# Designing a minibinder against a Helicobacter heptosyltransferase family protein

The target is a lipopolysaccharide heptosyltransferase family protein from Helicobacter.

Target sequence: MQKRGGGGNSKLILINPFSHTATHTLPLESYIEIIAHISNMQNCIPVVAAYPQIHDYFLEALSTWKNETKQEISNLIIFQNDDDILNLAALIEEMDYVISPSTGTIHLASNLGVPTIGLFSAYDTKKWGTKSKQYVILPYEKTQMNENDIQQAITQTLHILQENIKNE

Starting binder sequence: MRRRRLSRRELIRVLVELYRAMMAAYERVARGDDAGLTSEQRQLHLVAVEILTNPQWLRDFQRYAEEYDQ

Predicted complex (target, then binder):
């Protein structure tokens, strides 16, 4: 029962930091912090799917983060998607978990039966119908998330993921 | 629980079923029939709006819906 593309018994964790419609989500560098923590977890491999329009933007943000923190992320898989939704669906179906704001990606994952962790406003959680029903609440009502809000969201995301893996 | 890997045909079916559910919710809101929407239908409307603002996703859903009907 080994997963392809992830090597042996590794868990593949898709992190989608991108949204066309969400106006309030974590800063991209905060998703990179989540990615970095996942890369340091035993038997976990972080995965990002990047469309061509955002690929260079993501790589620049990753480079900036590495320079500022003096850390490396050695096992991140960056999948460059060619804008075919069937290829995205196939990628998601290979994942063990999906971490995403409220976008089409997390709905696709839910309908494919892949466990999700949603980073949502309180309003969106009332409307959210994913099978996993696992959410981290973001304080969208504030004009800026302060550092404590951001750290709490990162900590909660990683905690939910670790509990999912532990309970397998 | 372990998921069985889906075939190409099964993936297309999931996409088409999702697309049709989203479009049904979108059409209900567009004609003003939103008084009886469930939370799930309202969410599907929001996702449908996201799909319609991404023309590549819309074309892909439409293409796979046509393929599925053959």
């Amino acid at each position: 029962m080994q997963k392809r593309g992830g090597g042996g018994n590794s868990k593949l964790i898709l992190i989608n930091p991108f949204s066309h419609t969400a106006t309030h989500t974590l800063p991209l560098e905060s998703y990179i912090e989540i990615i970095a923590h996942i890369s340091n977890m035993q038997n976990c491999i972080p995965v990002v799917a990047a469309y061509p329009q955002i690929h260079d933007y993501f790589l620049e943000a990753l480079s900036t983060w590495k320079n500022e923190t003096k850390q490396e992320i050695s096992n991140l898989i960056i999948f460059q998607n060619d804008d075919d939704i069937l290829n995205l669906a196939a990628l998601i179906e290979e994942m063990d978990y999906v971490i995403s704001p409220s976008t089409g990606t997390i709905h696709l994952a839910s309908n494919l039966g892949v466990p999700t962790i949603g980073l949502f406003s309180a309003y969106d959680t009332k409307k959210w119908g994913t099978k996993s029903k696992q959410y981290v609440i973001l304080p969208y009502e504030k004009t800026q998330m302060n550092e404590n809000d951001i750290q709490q969201a990162i900590t909660q995301t990683l905690h939910i993921l670790q509990e999912n893996i532990k309970n397998e | 629980m372990r998921r069985r890997r889906l075939s190409r045909r099964e993936l297309i079916r999931v996409l088409v079923e999702l697309y049709r559910a989203m479009m049904a919710a979108y059409e209900r809101v567009a004609r003003g029939d939103d008084a009886g929407l469930t939370s799930e239908q309202r969410q599907l409307h929001l996702v449908a709006v996201e799909i319609l603002t991404n023309p590549q996703w819309l074309r892909d859903f439409q293409r796979y819906a046509e393929e599925y009907d053959q």

All structures and binding effects here are computational predictions, and none has been measured in an experiment.

## The N-terminal loop and the helices facing target I85 and L86

Round 1 changes the binder with R3→P/R8→S/Q56→Y. R3, in the N-terminal loop, hydrogen-bonds to the backbone of target E93. R8 in helix 1 rests on target L86, and Q56 in helix 3 hydrogen-bonds to the backbone of target D83. The variant scores below the starting design. Both hydrogen bonds disappear and S8 hardly reaches L86, though Y56 stays against D83. Any of these losses could contribute.

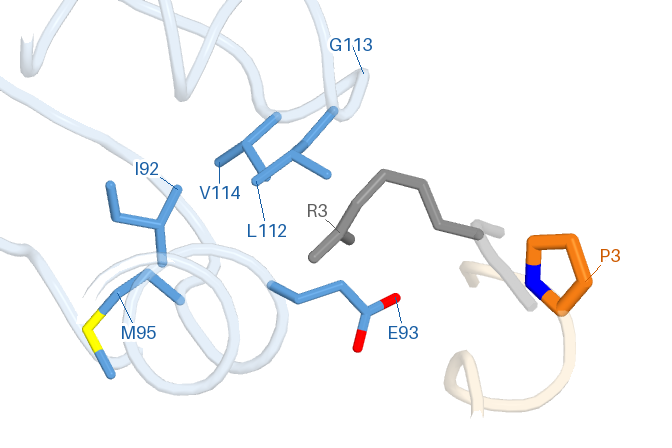
R3→P near target E93, M95 and V114, with the old side chain in gray, the new one in orange and target residues in blue. Throughout, dashed lines are the polar contacts of just the one model drawn; the text follows the consensus of the predictions, so the two can differ.

Round 2 returns to the start for L6→K/D60→E/Y64→Q. Loop residue L6 touches target E93. In helix 3, D60 hydrogen-bonds to the backbone of target I85, while Y64 hydrogen-bonds to target D84 and lies against I85 and L86. The predicted effect is strongly negative. The binder can no longer be placed reliably, leaving no contacts to show which change matters.

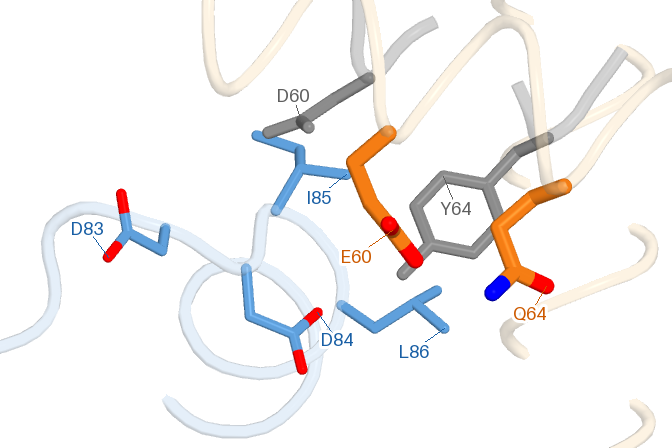
D60→E/Y64→Q beside target D83, D84, I85 and L86.

Round 3 stays within helix 3, with L58→R/Y64→K/E66→V. Of the original residues, only Y64 steadily touches the target. This design scores far below the start, and its position on the target is uncertain. Losing the tyrosine is a plausible cause, although the changes are not separated.

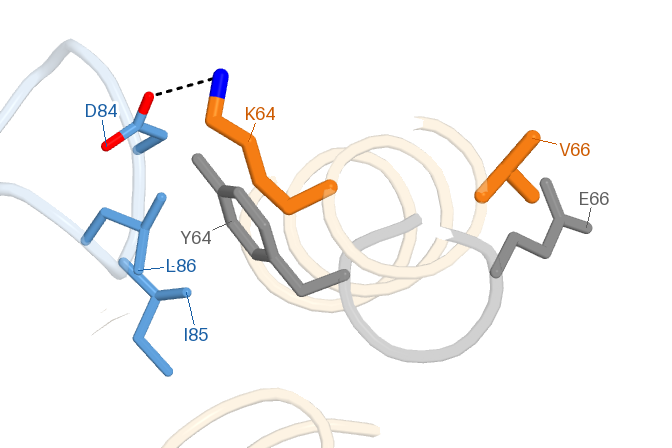
Y64→K/E66→V with target D84, I85 and L86.

Round 4 tries L15→W/E50→K/D60→E. L15 in helix 1 sits among target I85, L86, A89 and L108. E50 in helix 2 hydrogen-bonds to the target backbone at G104, as D60 does at I85. The result is a large negative predicted effect, with no dependable binding arrangement. Tryptophan may crowd the hydrophobic patch, lysine cannot accept hydrogen bonds as glutamate does, and E60 may be too long.

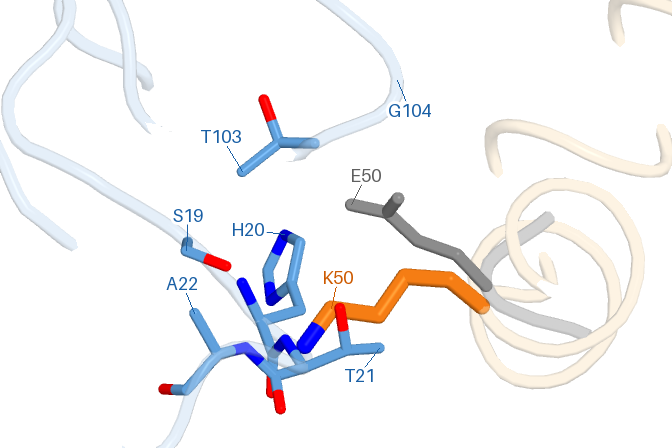
E50→K near target S19, T21, T103 and G104, with the variant overlaid on the earlier design's pose.

Round 5 makes the single change R3→E, reversing the charge of the residue that bonds to target E93's backbone. The predicted effect is neutral, so the starting design remains the current lead. E3 makes no lasting target contact, suggesting that the arginine's hydrogen bond is dispensable.

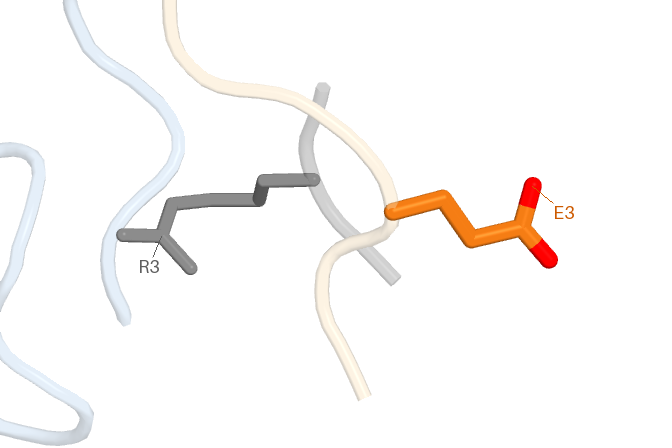
R3→E with the old binder overlaid on the new pose and no target residue close enough to draw.

In round 6, Y64→R replaces the ring that covers target I85 and L86 and bonds to D84. The design scores far below the current lead and has no reliable placement. This time the result belongs to one position. Arginine could in principle pair with D84, but its flexible, charged side chain is probably a poor substitute for a flat ring over two hydrophobic residues.

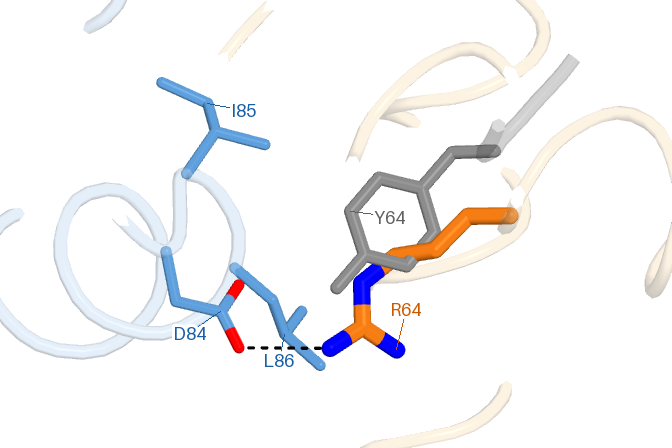
Y64→R beside target D84, I85 and L86.

Round 7 tests L6→A. The leucine leans on target E93 and hydrogen-bonds to it through the binder's backbone. The variant scores about level with the current lead and is not kept. Alanine still touches E93, although the hydrogen bond is gone, so neither that bond nor the leucine's bulk seems essential.

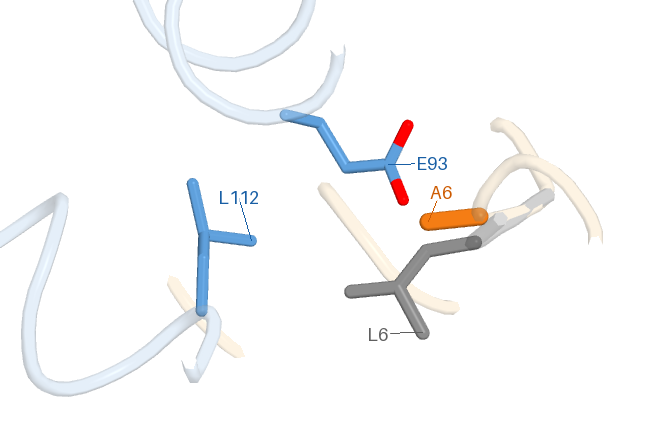
L6→A with target E93 and L112.

Round 8 combines L11→W/S39→Y/Y64→I. L11 in helix 1 nestles against target L86, A89, A90 and E93, S39 in helix 2 grazes target K126 and K127, and Y64 covers target I85 and L86. The predicted effect is sharply negative, and no trustworthy complex emerges. Tryptophan may be too large for its site, but removing Y64 could be enough to explain the result.

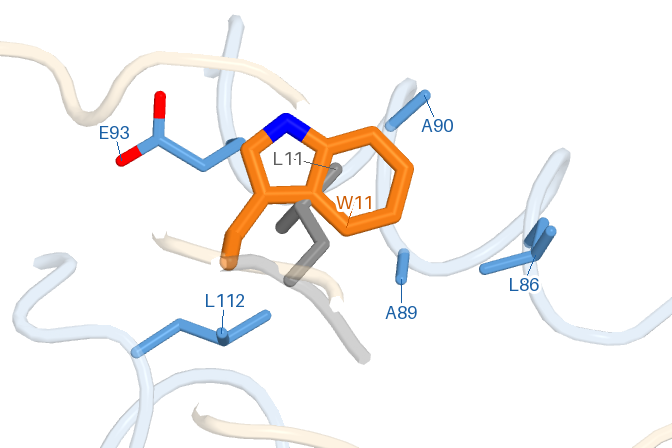
L11→W among target L86, A89, A90, E93 and L112.

## Helix 2 and the charged parts of the interface

Round 9 introduces S39→G/T53→S/N54→D in helix 2 and the following loop. S39 brushes target K126 and K127, N54 brushes target H20, and T53 has no regular partner. The variant scores above the starting design and becomes the current lead. None of the new residues holds a steady target contact at this stage, so the contacts do not explain the gain.

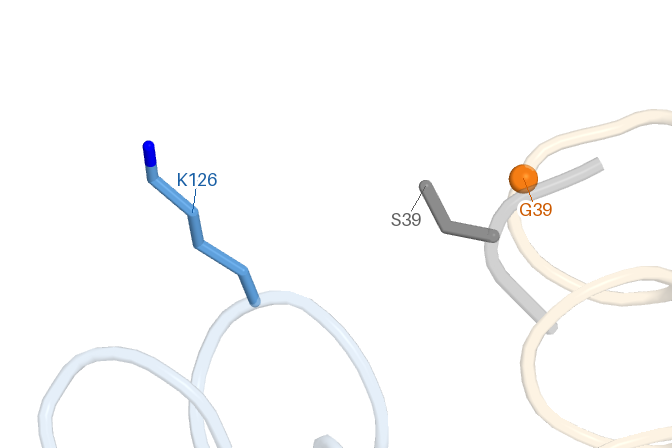
S39→G near target K126.

Round 10 applies R5→H/R8→Y/D60→I to that design. Loop residue R5 forms a salt bridge with target E94, R8 touches target L86, and D60 bonds to target I85's backbone despite the like charge of nearby D84. The combination scores far below the current lead, and its docking is unresolved. Isoleucine removes that repulsion, but its side chain cannot hydrogen-bond, and mostly neutral histidine is a weak salt-bridge partner. Either loss, or the new tyrosine, could be responsible.

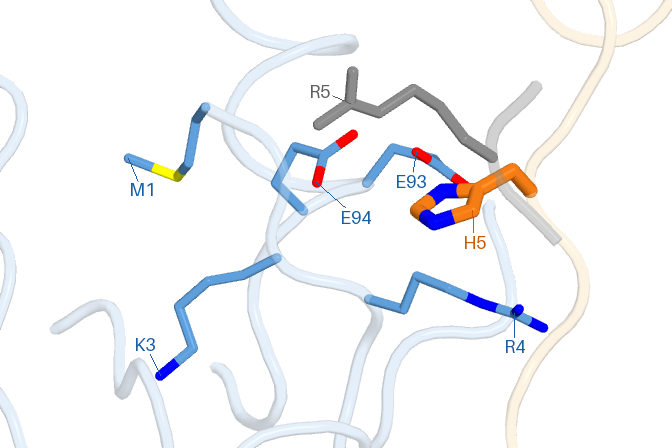
R5→H with target E93 and E94 and the target's own M1, K3 and R4.

Round 11 makes L46→E in helix 2, where the leucine rests against target W128. The predicted effect is positive, and E46 joins the current lead. The glutamate lies against target K127 instead. An acid plausibly suits the neighborhood of target K126 and K127, although this model shows no salt bridge to either.

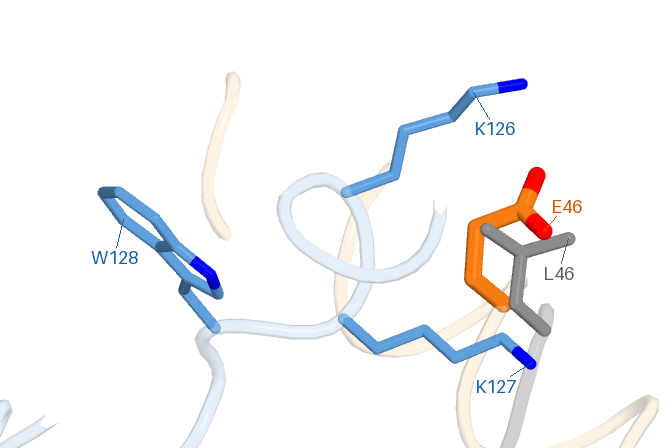
L46→E beside target K126, K127 and W128.

Round 12 reverses that charge next to target K127 with E46→K. The variant scores below the current lead, so glutamate stays. K46 turns to target D124 and forms a salt bridge, yet the design as a whole loses ground. With glutamate ahead of both leucine and lysine, the nearby target lysines may matter more than this one pairing.

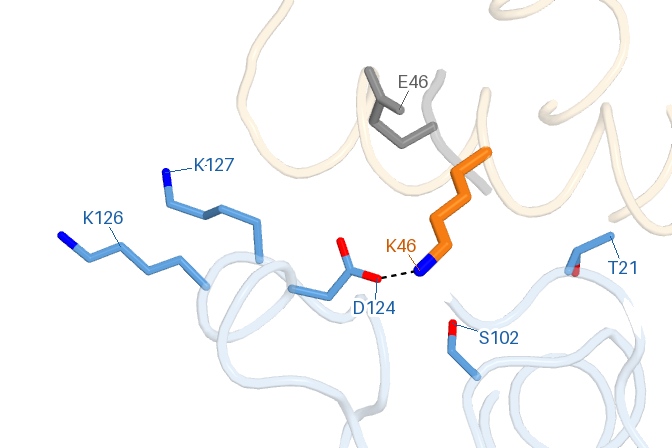
E46→K with target D124, K126 and K127.

## Around target G104 and the D84–L86 patch

Round 13 brings R4→A/I51→L/Y64→F. Loop residue R4 skims target E93, I51 in helix 2 touches target G104, and Y64 lies across target D84, I85 and L86. The predicted effect is strongly negative. A4 and L51 keep their predecessors' contacts, and F64 covers the same patch without the hydrogen bond to D84. The missing hydroxyl is a likely contributor, but it is not tested alone, and binder Q43 also loses contact with target W128.

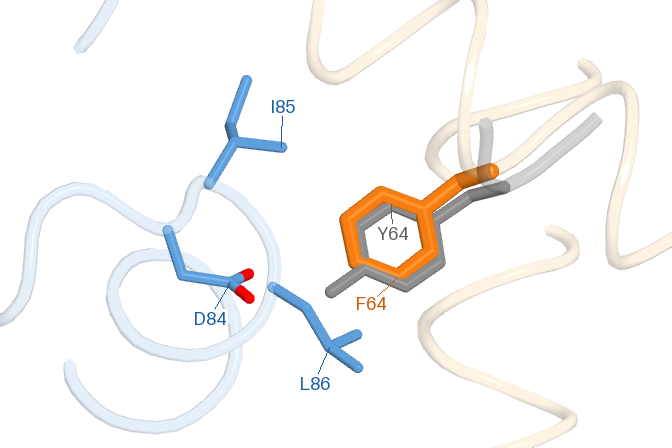
Y64→F against target D84, I85 and L86.

Round 14 tries E46→M/I51→L/Y64→D, at residues touching target K127, G104 and the D84–L86 patch, respectively. It scores far below the current lead, with no convincing placement. Aspartate would strip the ring from the patch and put a negative charge near target D84, while methionine gives up the favored acid at binder position 46. Both may hurt.

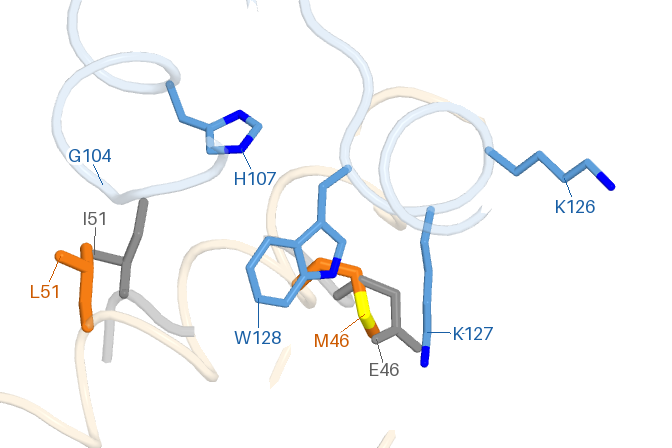
E46→M/I51→L with target G104, H107, K127 and W128.

Round 15 removes a hydroxyl from helix 1 with Y19→F, at a position with no persistent target contact. Here the predicted effect is negative. F19 also stays clear of the target, while binder L11 loses target L86 and binder E40 gains a salt bridge to target K131. The cause may be indirect, perhaps a shift in how the binder's helices sit.

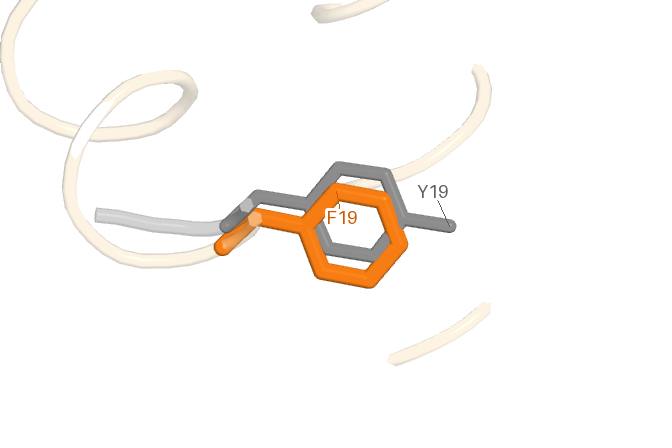
Y19→F, with no target residue near enough to show.

Round 16 tests R4→H/I51→L/Y64→I, whose original residues meet target E93 (lightly), G104 and the D84–L86 patch. The design scores far below the current lead. H4 reaches target E94 and L51 stays on G104, but I64 only grazes I85 and L86 and makes no bond to D84. Binder L15 also loses I85. A short, branched side chain seems unable to do the tyrosine's job, and a new salt bridge from binder E46 to target K127 does not rescue the combination.

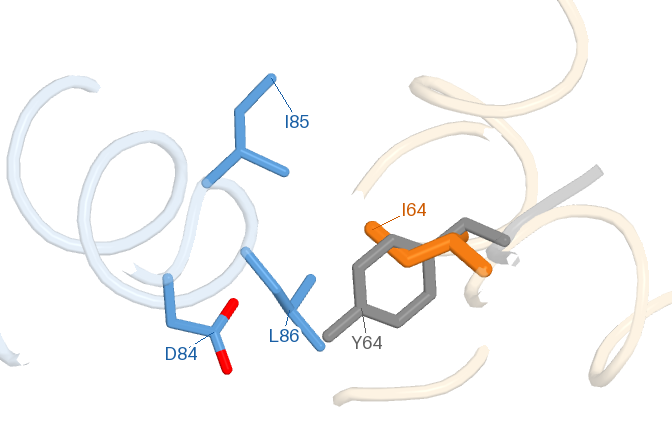
Y64→I beside target D84, I85 and L86.

## Along helices 1 and 3

Round 17 makes A65→V, next to Y64 in helix 3, where the alanine has no stable target partner. The predicted effect is negative. Valine has no partner either, so contacts offer no explanation. Its branched side chain is less comfortable in a helix, which might unsettle this segment.

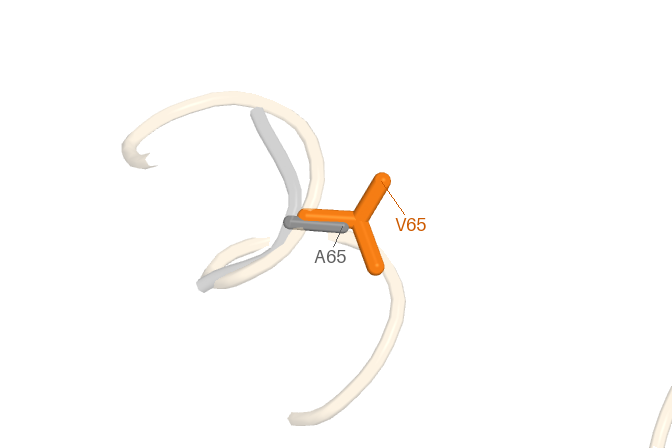
A65→V, with no target residue in drawing range.

Round 18 combines R5→H/L15→M/F61→M. R5 pairs with target E94, L15 touches target I85, L86 and L108, and F61 in helix 3 presses on I85. The variant scores below the current lead. H5 loses the salt bridge, M15 trades L108 for target A89, and M61 keeps I85 while binder Y64 loses it. The cost could come from the missing charge pair, the altered hydrophobic fit or both.

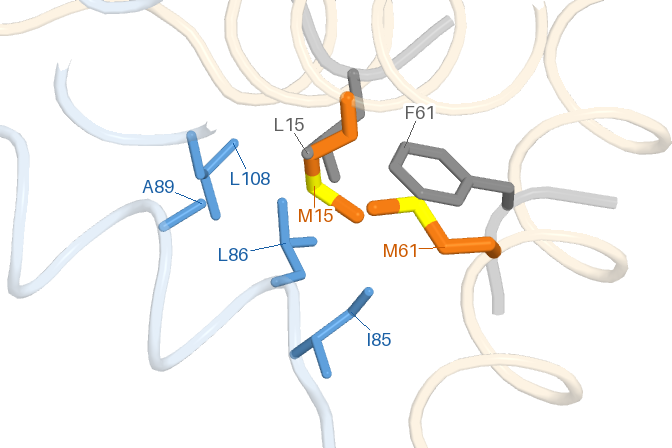
L15→M/F61→M around target I85, L86, A89 and L108.

Round 19 introduces A21→E/M22→S/L58→R, replacing nonpolar residues in helices 1 and 3 that have no steady hold on the target. This design scores above the current lead, and all three changes are kept. The new residues make no lasting target contacts either. Elsewhere, binder L18 moves from target N111 to H107 and L108, and binder E40 forms a salt bridge with target K133, while binder L11 and I51 lose target E93 and G104, respectively. The binder may be settling differently, but no single change can take the credit.

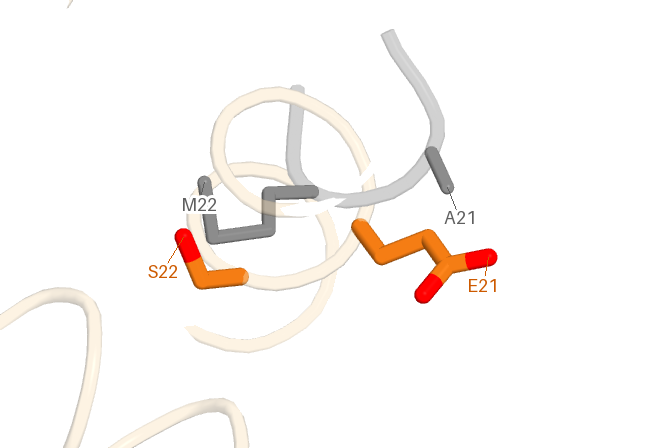
A21→E/M22→S, with no target residue close enough to appear.

## What the target wants from a binder

The round 19 design is the best overall and scores far above the start. It carries A21→E/M22→S/S39→G/L46→E/T53→S/N54→D/L58→R.

Final binder sequence: MRRRRLSRRELIRVLVELYRESMAAYERVARGDDAGLTGEQRQLHEVAVEILSDPQWRRDFQRYAEEYDQ

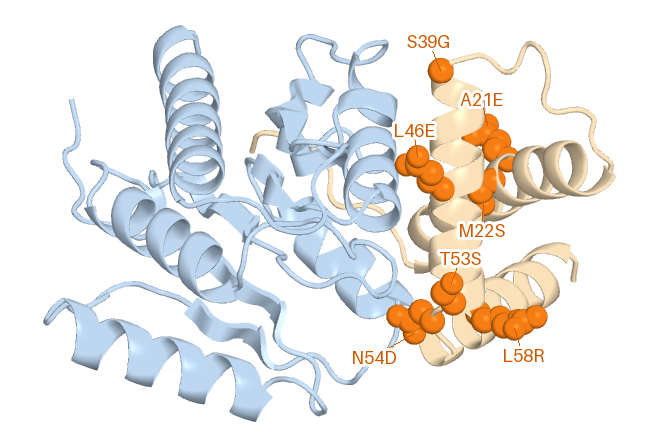
The final complex, with the target in pale blue, the binder in pale orange and side chains that differ from the start as orange spheres.

The predictions favor a hydrophobic cover over target I85 and L86, supplied by binder L11, I12, L15, W57, F61 and Y64. Binder V14 and L18 extend it toward target L112 and L108. Tyrosine at 64 is the clearest preference, probably because it offers both a ring for the patch and a hydroxyl for target D84. Every variant lacking it scores far lower, although only arginine is tested alone.

Polar contacts surround this cover. In the final model, binder E50 hydrogen-bonds to target S19, S102 and the backbone of T103 and G104. Binder Q56 and D60 bond to the target backbone at D83 and I85, while binder Q43 and D54 bond to target H107 and H20. None of these residues is changed in isolation, so their individual value is inferred.

The favored charges mostly complement the target's. Binder R2, R5 and R63 pair with target D96, E94 and D84, and binder E40 pairs with target K133. Glutamate is preferred over leucine or lysine at binder position 46, though it ends up against target T103. Binder positions 3 and 6 are more forgiving, accepting glutamate and alanine, respectively.

The predictions argue against replacing Y64 and, less directly, against tryptophan at binder positions 11 and 15 or giving up R5, E50 or D60. They also favor keeping Y19 and A65, where even modest changes reduce predicted binding without steadily touching the target.